Designing a nanobody against a cyanobacterial TIGR03792 family protein

How does a binder satisfy a surface that is both greasy and charged? Our target, a cyanobacterial protein of the TIGR03792 family, mixes aromatic and aliphatic side chains with acids, bases and exposed backbone. Covering the nonpolar parts also strips water from their polar neighbours, which then need new partners.

The target sequence is: MTVVWASTPVNAEATRNPQPSMVIEWLKFRVEPAQRDRYLAVDDEIWTSALESYPGFLDKTTWLDPNHDDEVIFVIAWATREQWKAIPEADLEQINQRFDAALGFDYEMLESREFNVPAK

The starting nanobody is: EVQLVESGGGVVQPGGSLRLSCAASGFTISTYGMSWVRQAPGKGPEWVSSIYGDGDNIYYADSVKGRFTISRDNSKNTLYLQMNSLRPEDTALYYCARELHYGRPSLPKSSQGTLVTVSS

Backbone model:
Amino acid sequence: MTVVWASTPVNAEATRNPQPSMVIEWLKFRVEPAQRDRYLAVDDEIWTSALESYPGFLDKTTWLDPNHDDEVIFVIAWATREQWKAIPEADLEQINQRFDAALGFDYEMLESREFNVPAK
Amino acid sequence: EVQLVESGGGVVQPGGSLRLSCAASGFTISTYGMSWVRQAPGKGPEWVSSIYGDGDNIYYADSVKGRFTISRDNSKNTLYLQMNSLRPEDTALYYCARELHYGRPSLPKSSQGTLVTVSS
Repeated sequence: MTVVWASTPVNAEATRNPQPSMVIEWLKFRVEPAQRDRYLAVDDEIWTSALESYPGFLDKTTWLDPNHDDEVIFVIAWATREQWKAIPEADLEQINQRFDAALGFDYEMLESREFNVPAK
Repeated sequence: EVQLVESGGGVVQPGGSLRLSCAASGFTISTYGMSWVRQAPGKGPEWVSSIYGDGDNIYYADSVKGRFTISRDNSKNTLYLQMNSLRPEDTALYYCARELHYGRPSLPKSSQGTLVTVSS
């Protein structure tokens, strides 16, 4: 039995149909300071460009911590967690292979977090 | 040619211990977040633990906190899972996975996993 969310109301007298919460994907990388500008350029050209084509992608912002010139933080807003997690693994592998090949130097993933954004 | 080869599984009694290993080739494990995922017979995949950086950021599923310890040796390109105080519900096929930059940990299709059986 397949349940379609839009066709199955939960409860008539107490029913709210809350939209799924927006989710933030938060990523931190370590990159040699001399390579950081190139890292950001290749990331934008390959990763950001690819992600923009998927349902649910809203925005991507880059944060640079002035006390850590070897770090990059990406903040990606997804309309729903379901849409974010629906990106096919094969697509992510292919994008990643293109990115690594174009980049040509080592970097390190320091942290990957996700956050729910409460409705106001 | 990304490959992940798991080993160290076996049959143990409840309360026993095992150490799983995951040898990586075709990429540098410090570049990515690394995870352990398990699949019990007849069930879907369950995330177990993740590690980022040089061990600065480590996360565990509630079901394994205090009993399992994830670690990695970047010089050997190898990920580990020390499993203590094992319970029958820890019985599963254990896989390691790398986290792609913009997504969730993926399980390589060629991965065999390593079987852990906890029974009295």

All structures here are predicted, and all changes in binding are computed from them, not measured. Residues are numbered sequentially along each chain, with no antibody scheme. Each variant is made from the current lead, the best design so far, and compared with it.

Variant 1. We begin with Y102W. The binder's Y102 lies against target L27, W47, L51, K60 and I76, and hydrogen-bonds to D43 and K60. The substitution is predicted to be deleterious. No reliable pose emerges, so we can only suspect that tryptophan, larger and lacking the hydroxyl, suits this partly polar pocket less well.

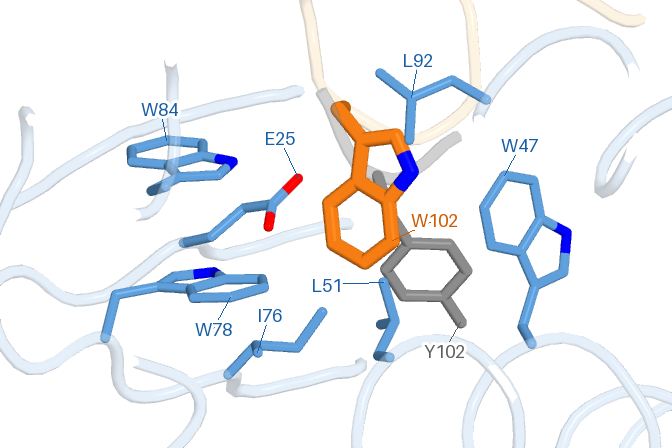
Y102W among target residues including W47, L51 and I76, with the old side chain gray, the new one orange and the target's residues blue. Dashes in these pictures mark polar contacts in a single prediction; the description keeps to bonds found in a majority of the models.

Variant 2. Next come T31S and S106V. T31 touches target Y107 and bonds to the backbones of Y107 and M109, while S106 rests on target E89 and bonds to E93. The pair is predicted to be neutral and is not kept. Serine preserves the Y107 contacts, and valine still meets E89. The bonds to M109 and E93 disappear, perhaps offset by a new salt bridge from binder R104 to target E89.

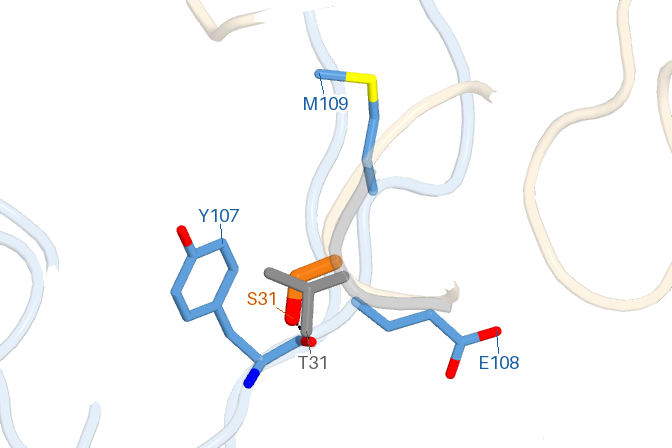
T31S beside target Y107, E108 and M109.

Variant 3. Now we combine N57Y with S106R. N57 touches target E111 and bonds to the L110 backbone; S106 contacts target E89 and E93. Predicted binding is weaker. The complex cannot be modelled with confidence, and either enlarged side chain could be responsible.

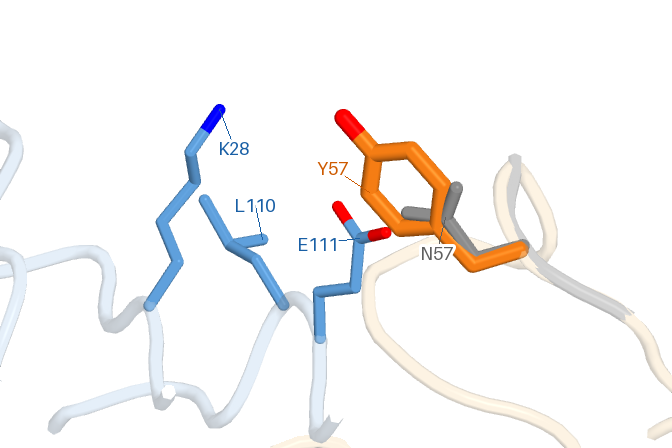
N57Y laid onto the earlier design's pose, near target K28, L110 and E111.

Variant 4. Y52H replaces a ring lying along target M109 through S112, and S106D replaces the serine beside target E89 and E93. Predicted binding is about the same, so the current lead stays. The binder shifts, with H52 bonding to target R81 and E114 and D106 finding no lasting partner. Binder T31 trades its contacts for a backbone bond to target S112, so the new arrangement may simply balance the old.

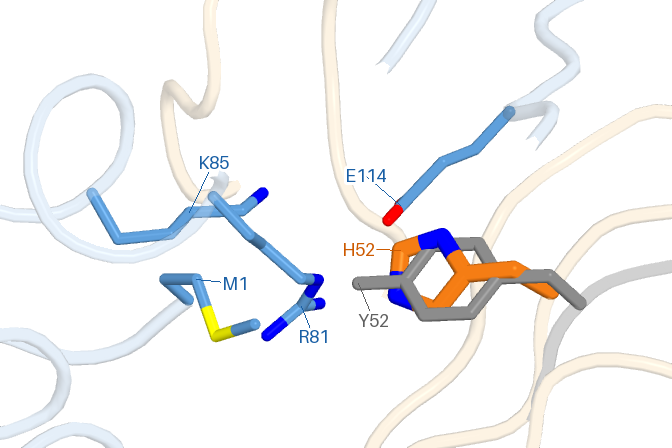
Y52H with the old binder laid onto the new pose, near target R81, K85 and E114.

Variant 5. Consider H101R. The histidine sits among target F29, W47, F99 and Y107, and hydrogen-bonds to N96 and Y107. The result is a large predicted gain, and this variant becomes the current lead. Arginine still lies against F29 and W47, but now bonds to target Y39 and forms a salt bridge with D43. Binder Y102 gives up its own bond to D43, while the backbones of Y102 and G103 gain bonds to target W84 and K85. Arginine probably suits this pocket because its hydrocarbon stem can pass the aromatic rings and deliver a positive charge to the acid.

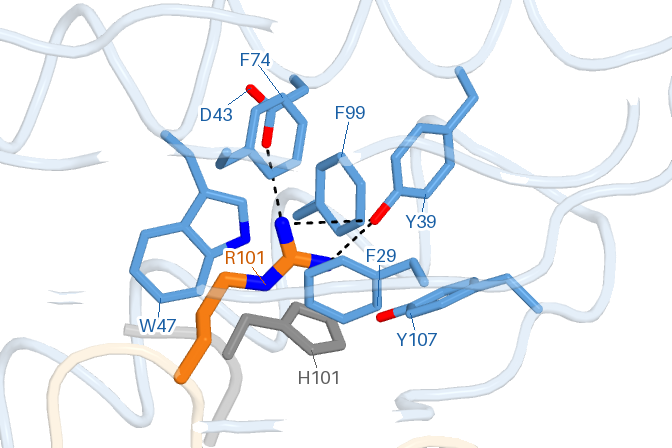
H101R among target F29, Y39, D43, W47 and F99.

Variant 6. With R101 in place, we take T31S alone. The threonine touches target Y107 and bonds to its backbone. Affinity is expected to be essentially unchanged, and the substitution is not retained. Serine makes both contacts, suggesting that threonine's methyl group contributes little.

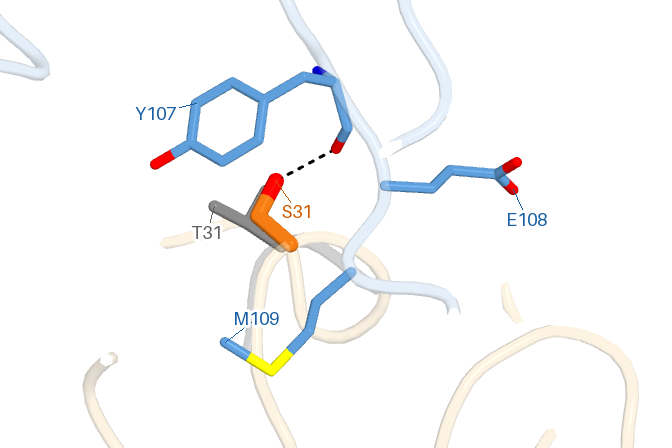
T31S next to target Y107, E108 and M109.

Variant 7. P105I changes a proline that rests on target W5 and hydrogen-bonds to it through the backbone. This variant is expected to be a weaker binder. Isoleucine touches target W5 and S7, and the binder's framework gains contacts with the target's N-terminal segment, but the hydrogen bond is gone. Proline's rigid ring may hold the loop in a useful shape.

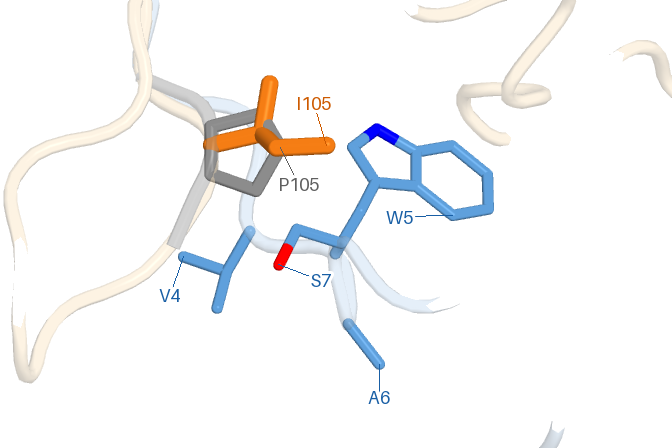
P105I alongside target V4, W5, A6 and S7.

Variant 8. Next door, R104A shortens an arginine that also leans on target W5. Here we see a predicted loss. Alanine only grazes target V3, K85 and E89, and is probably too short to replace the arginine's packing.

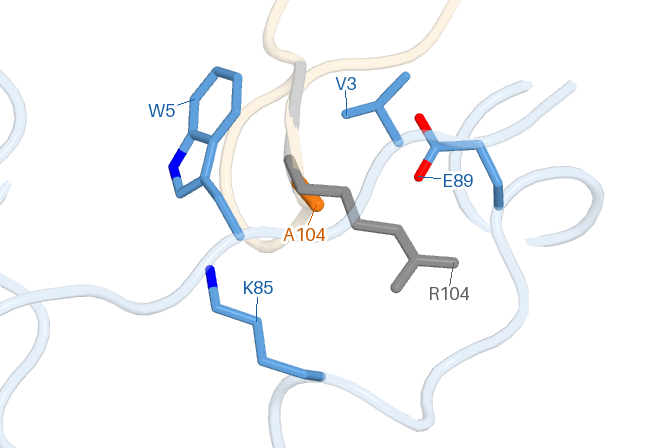
R104A with target V3, W5, K85 and E89.

Variant 9. We now pair I29F with T31S. I29 has no persistent target contact, and T31 engages target Y107. Predicted binding is much weaker. S31 keeps the Y107 contacts, F29 finds no steady partner, and binder T28 even gains a bond to target D106, so the contacts do not explain the result. Since T31S alone is predicted to be neutral, suspicion falls on phenylalanine, which may disturb the loop's internal packing.

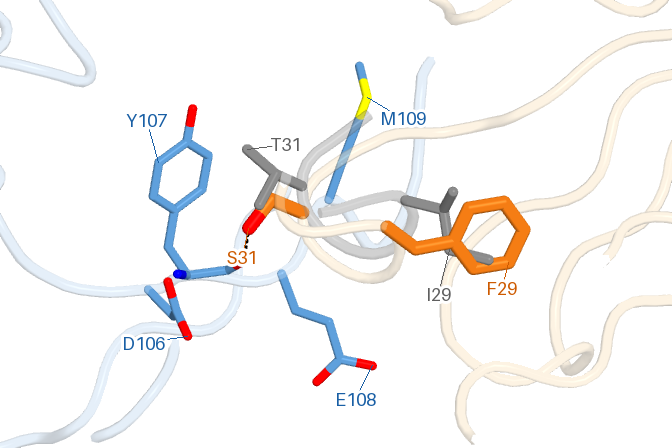
T31S and I29F near target D106, Y107, E108 and M109.

Variant 10. Y52W and R98Y come together. In the current lead, Y52 touches target M1, M109, E111 and S112, and R98 forms a salt bridge with target E93. The combination is expected to reduce affinity sharply. Tryptophan keeps most of the packing, but Y98 offers E93 only a hydrogen bond, and binder T31 and Y32 lose bonds to target Y107 and D100. Lost charge pairing, added bulk or both could be the cause.

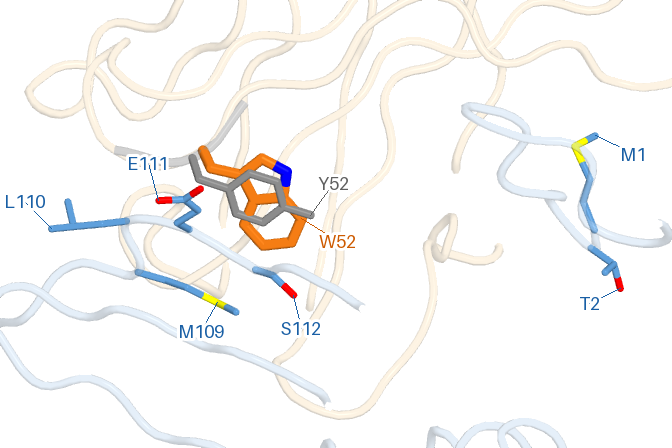
Y52W beside target M1, M109, E111 and S112.

Variant 11. L100G removes a side chain lying against target L92, E93 and N96 on a helix. The predicted loss is large. Glycine merely brushes target E25, M109 and S112, the binder moves, and its T31 leaves target Y107. Leucine's nonpolar bulk probably seats the loop on the helix, and glycine's flexibility may add to the cost.

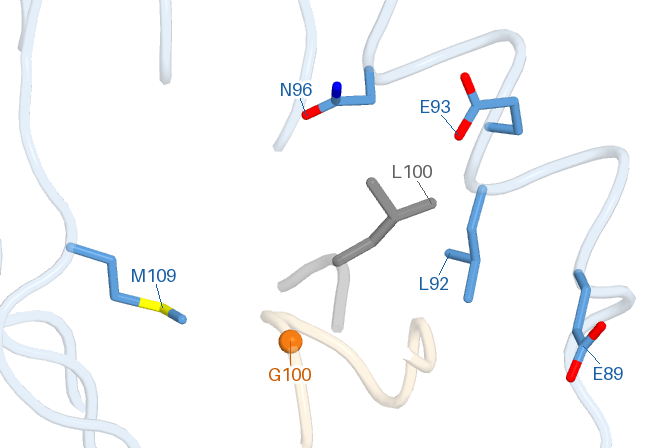
L100G with target L92, E93 and N96.

Variant 12. R98K and L100N alter both the salt bridge to target E93 and the leucine on that same helix. Together they are predicted to be strongly deleterious. There is no trustworthy pose to inspect. Lysine keeps the charge with less reach, and asparagine puts a polar group where leucine was, but we cannot separate their effects.

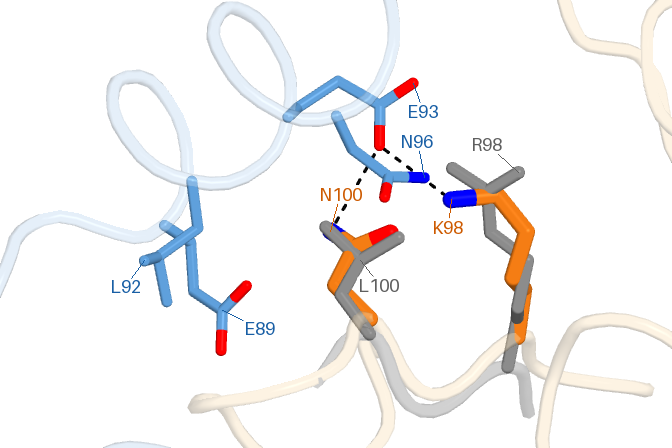
L100N and R98K near target E89, L92, E93 and N96.

Variant 13. Take G53M with E99Q. G53 pairs backbone to backbone with target M109, while E99 only skims target M109 and S112. We get what is expected to be a far weaker binder. Methionine keeps the backbone bond and adds contacts with target E108 and L110; glutamine remains marginal. The pose shifts, however, bringing binder R101 near the positive target K60. That repulsion may contribute, though neither substitution can be singled out.

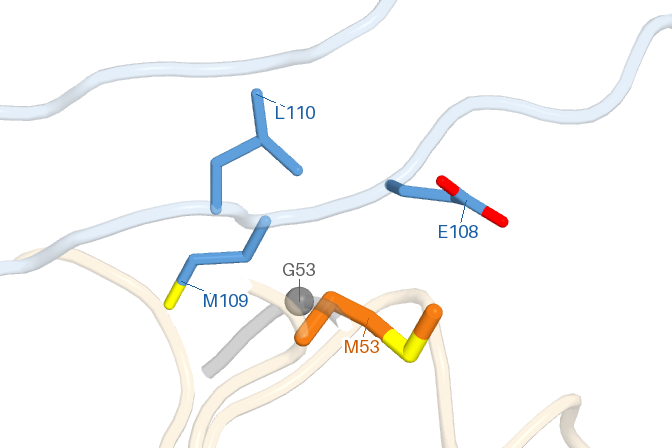
G53M beside target E108, M109 and L110.

Variant 14. R104Y puts an aromatic ring in place of the arginine on target W5. The substitution is expected to reduce affinity. Tyrosine settles against target K85 instead. Like alanine, it gives up both the W5 contact and the positive charge, either of which may matter.

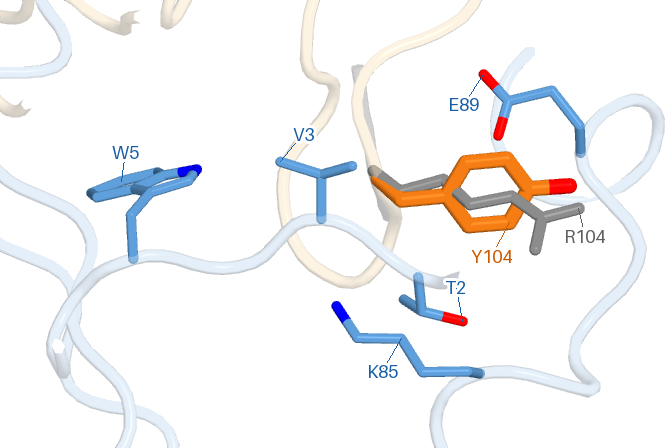
R104Y among target V3, W5, K85 and E89.

Variant 15. Now consider Y32D and G103Q. Y32 rests on target N96 and bonds to N96 and D100, while the G103 backbone bonds to target K85. A large predicted loss follows, with no dependable pose. Aspartate could repel D100, and glutamine could crowd the loop, but both explanations remain conjecture.

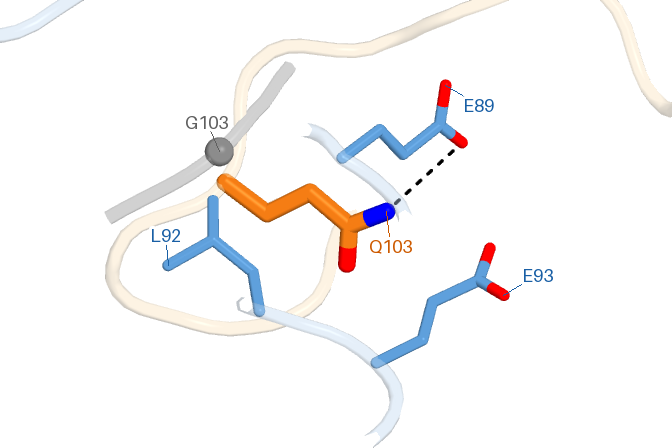
G103Q near target E89, L92 and E93.

Variant 16. T31S appears here with L107I. T31 contacts target Y107, while the binder's own L107 has no stable target contact. Predicted binding is much stronger, and both substitutions enter the current lead. Serine keeps the Y107 contacts. I107 packs against target V4 and pairs its backbone with T2; elsewhere, binder Y59 bonds to the target's S112 backbone and binder Y102 reaches target W78. Given the neutral prediction for T31S alone, isoleucine is the likely source of the gain. Its branching near the backbone may favor an extended shape that pairs with the target's N-terminal segment.

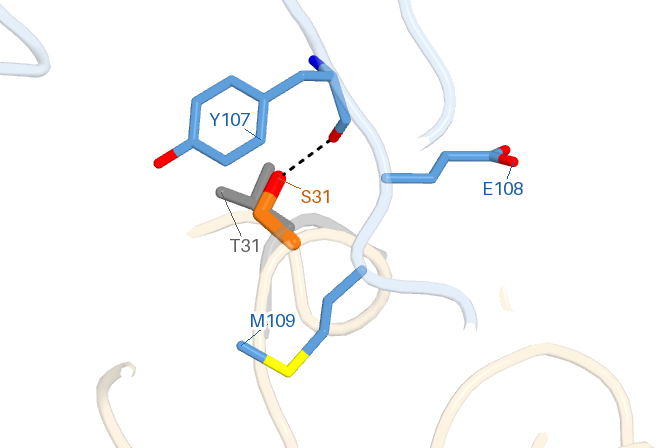
T31S with target Y107, E108 and M109.

Variant 17. We apply R104Y to this new lead, where R104 touches target W5 and K85 and bonds through its backbone to E89. The substitution is predicted to be strongly deleterious. Tyrosine retains only the K85 contact, and binder N57 and Y59 lose their bonds to the target's S112 backbone. Other hydrogen bonds form but apparently do not compensate, suggesting that this position influences how the wider interface sits.

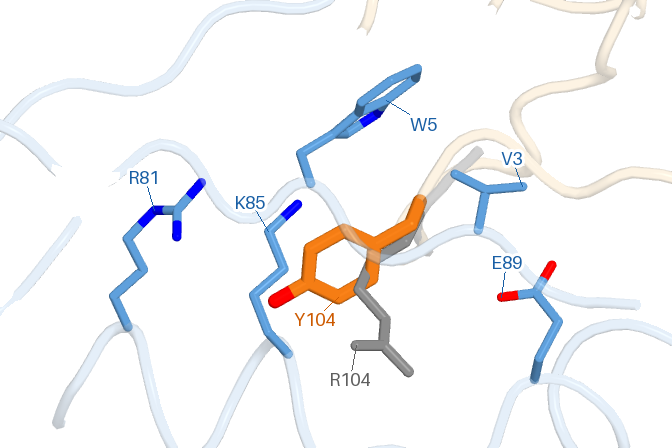
R104Y near target W5, R81, K85 and E89.

The best design overall is variant 16, which carries T31S, H101R and L107I. Its interface is confidently modelled, and it is expected to be a much stronger binder than the starting nanobody.

Its sequence is: EVQLVESGGGVVQPGGSLRLSCAASGFTISSYGMSWVRQAPGKGPEWVSSIYGDGDNIYYADSVKGRFTISRDNSKNTLYLQMNSLRPEDTALYYCARELRYGRPSIPKSSQGTLVTVSS

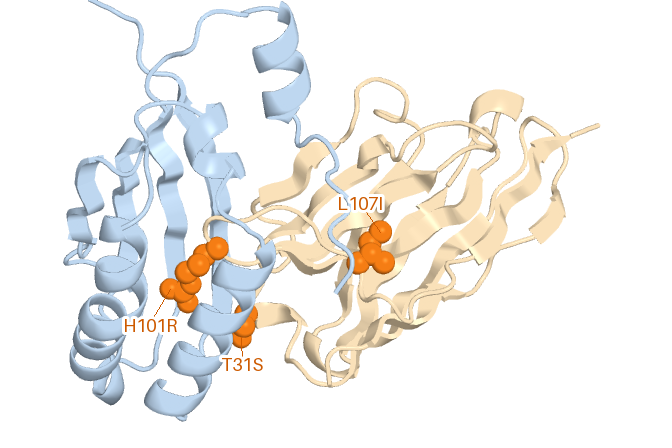
The whole final complex, with the target pale blue, the binder pale orange and the side chains that differ from the start as orange spheres.

So what does this target want? The predictions favor an interface carried by the binder's long third loop. They favor arginine at 101, reaching past aromatic rings to target D43, flanked by leucine at 100 for the helix and tyrosine at 102 for the partly polar pocket. Along the target's N-terminal segment, they favor arginine at binder position 104, proline at 105 and isoleucine at 107.

Around that core, binder position 31 accepts either serine or threonine, and 106 appears to tolerate valine or aspartate. The predictions also support keeping binder I29, Y32, G53, R98 and G103, although that evidence comes from paired substitutions. They argue against stripping the side chain from 100 or 104, placing tyrosine at 104, or enlarging the ring at 102. Added contacts alone do not ensure a predicted gain: the favored designs add a matched charge or a backbone pairing while keeping the core packing in place.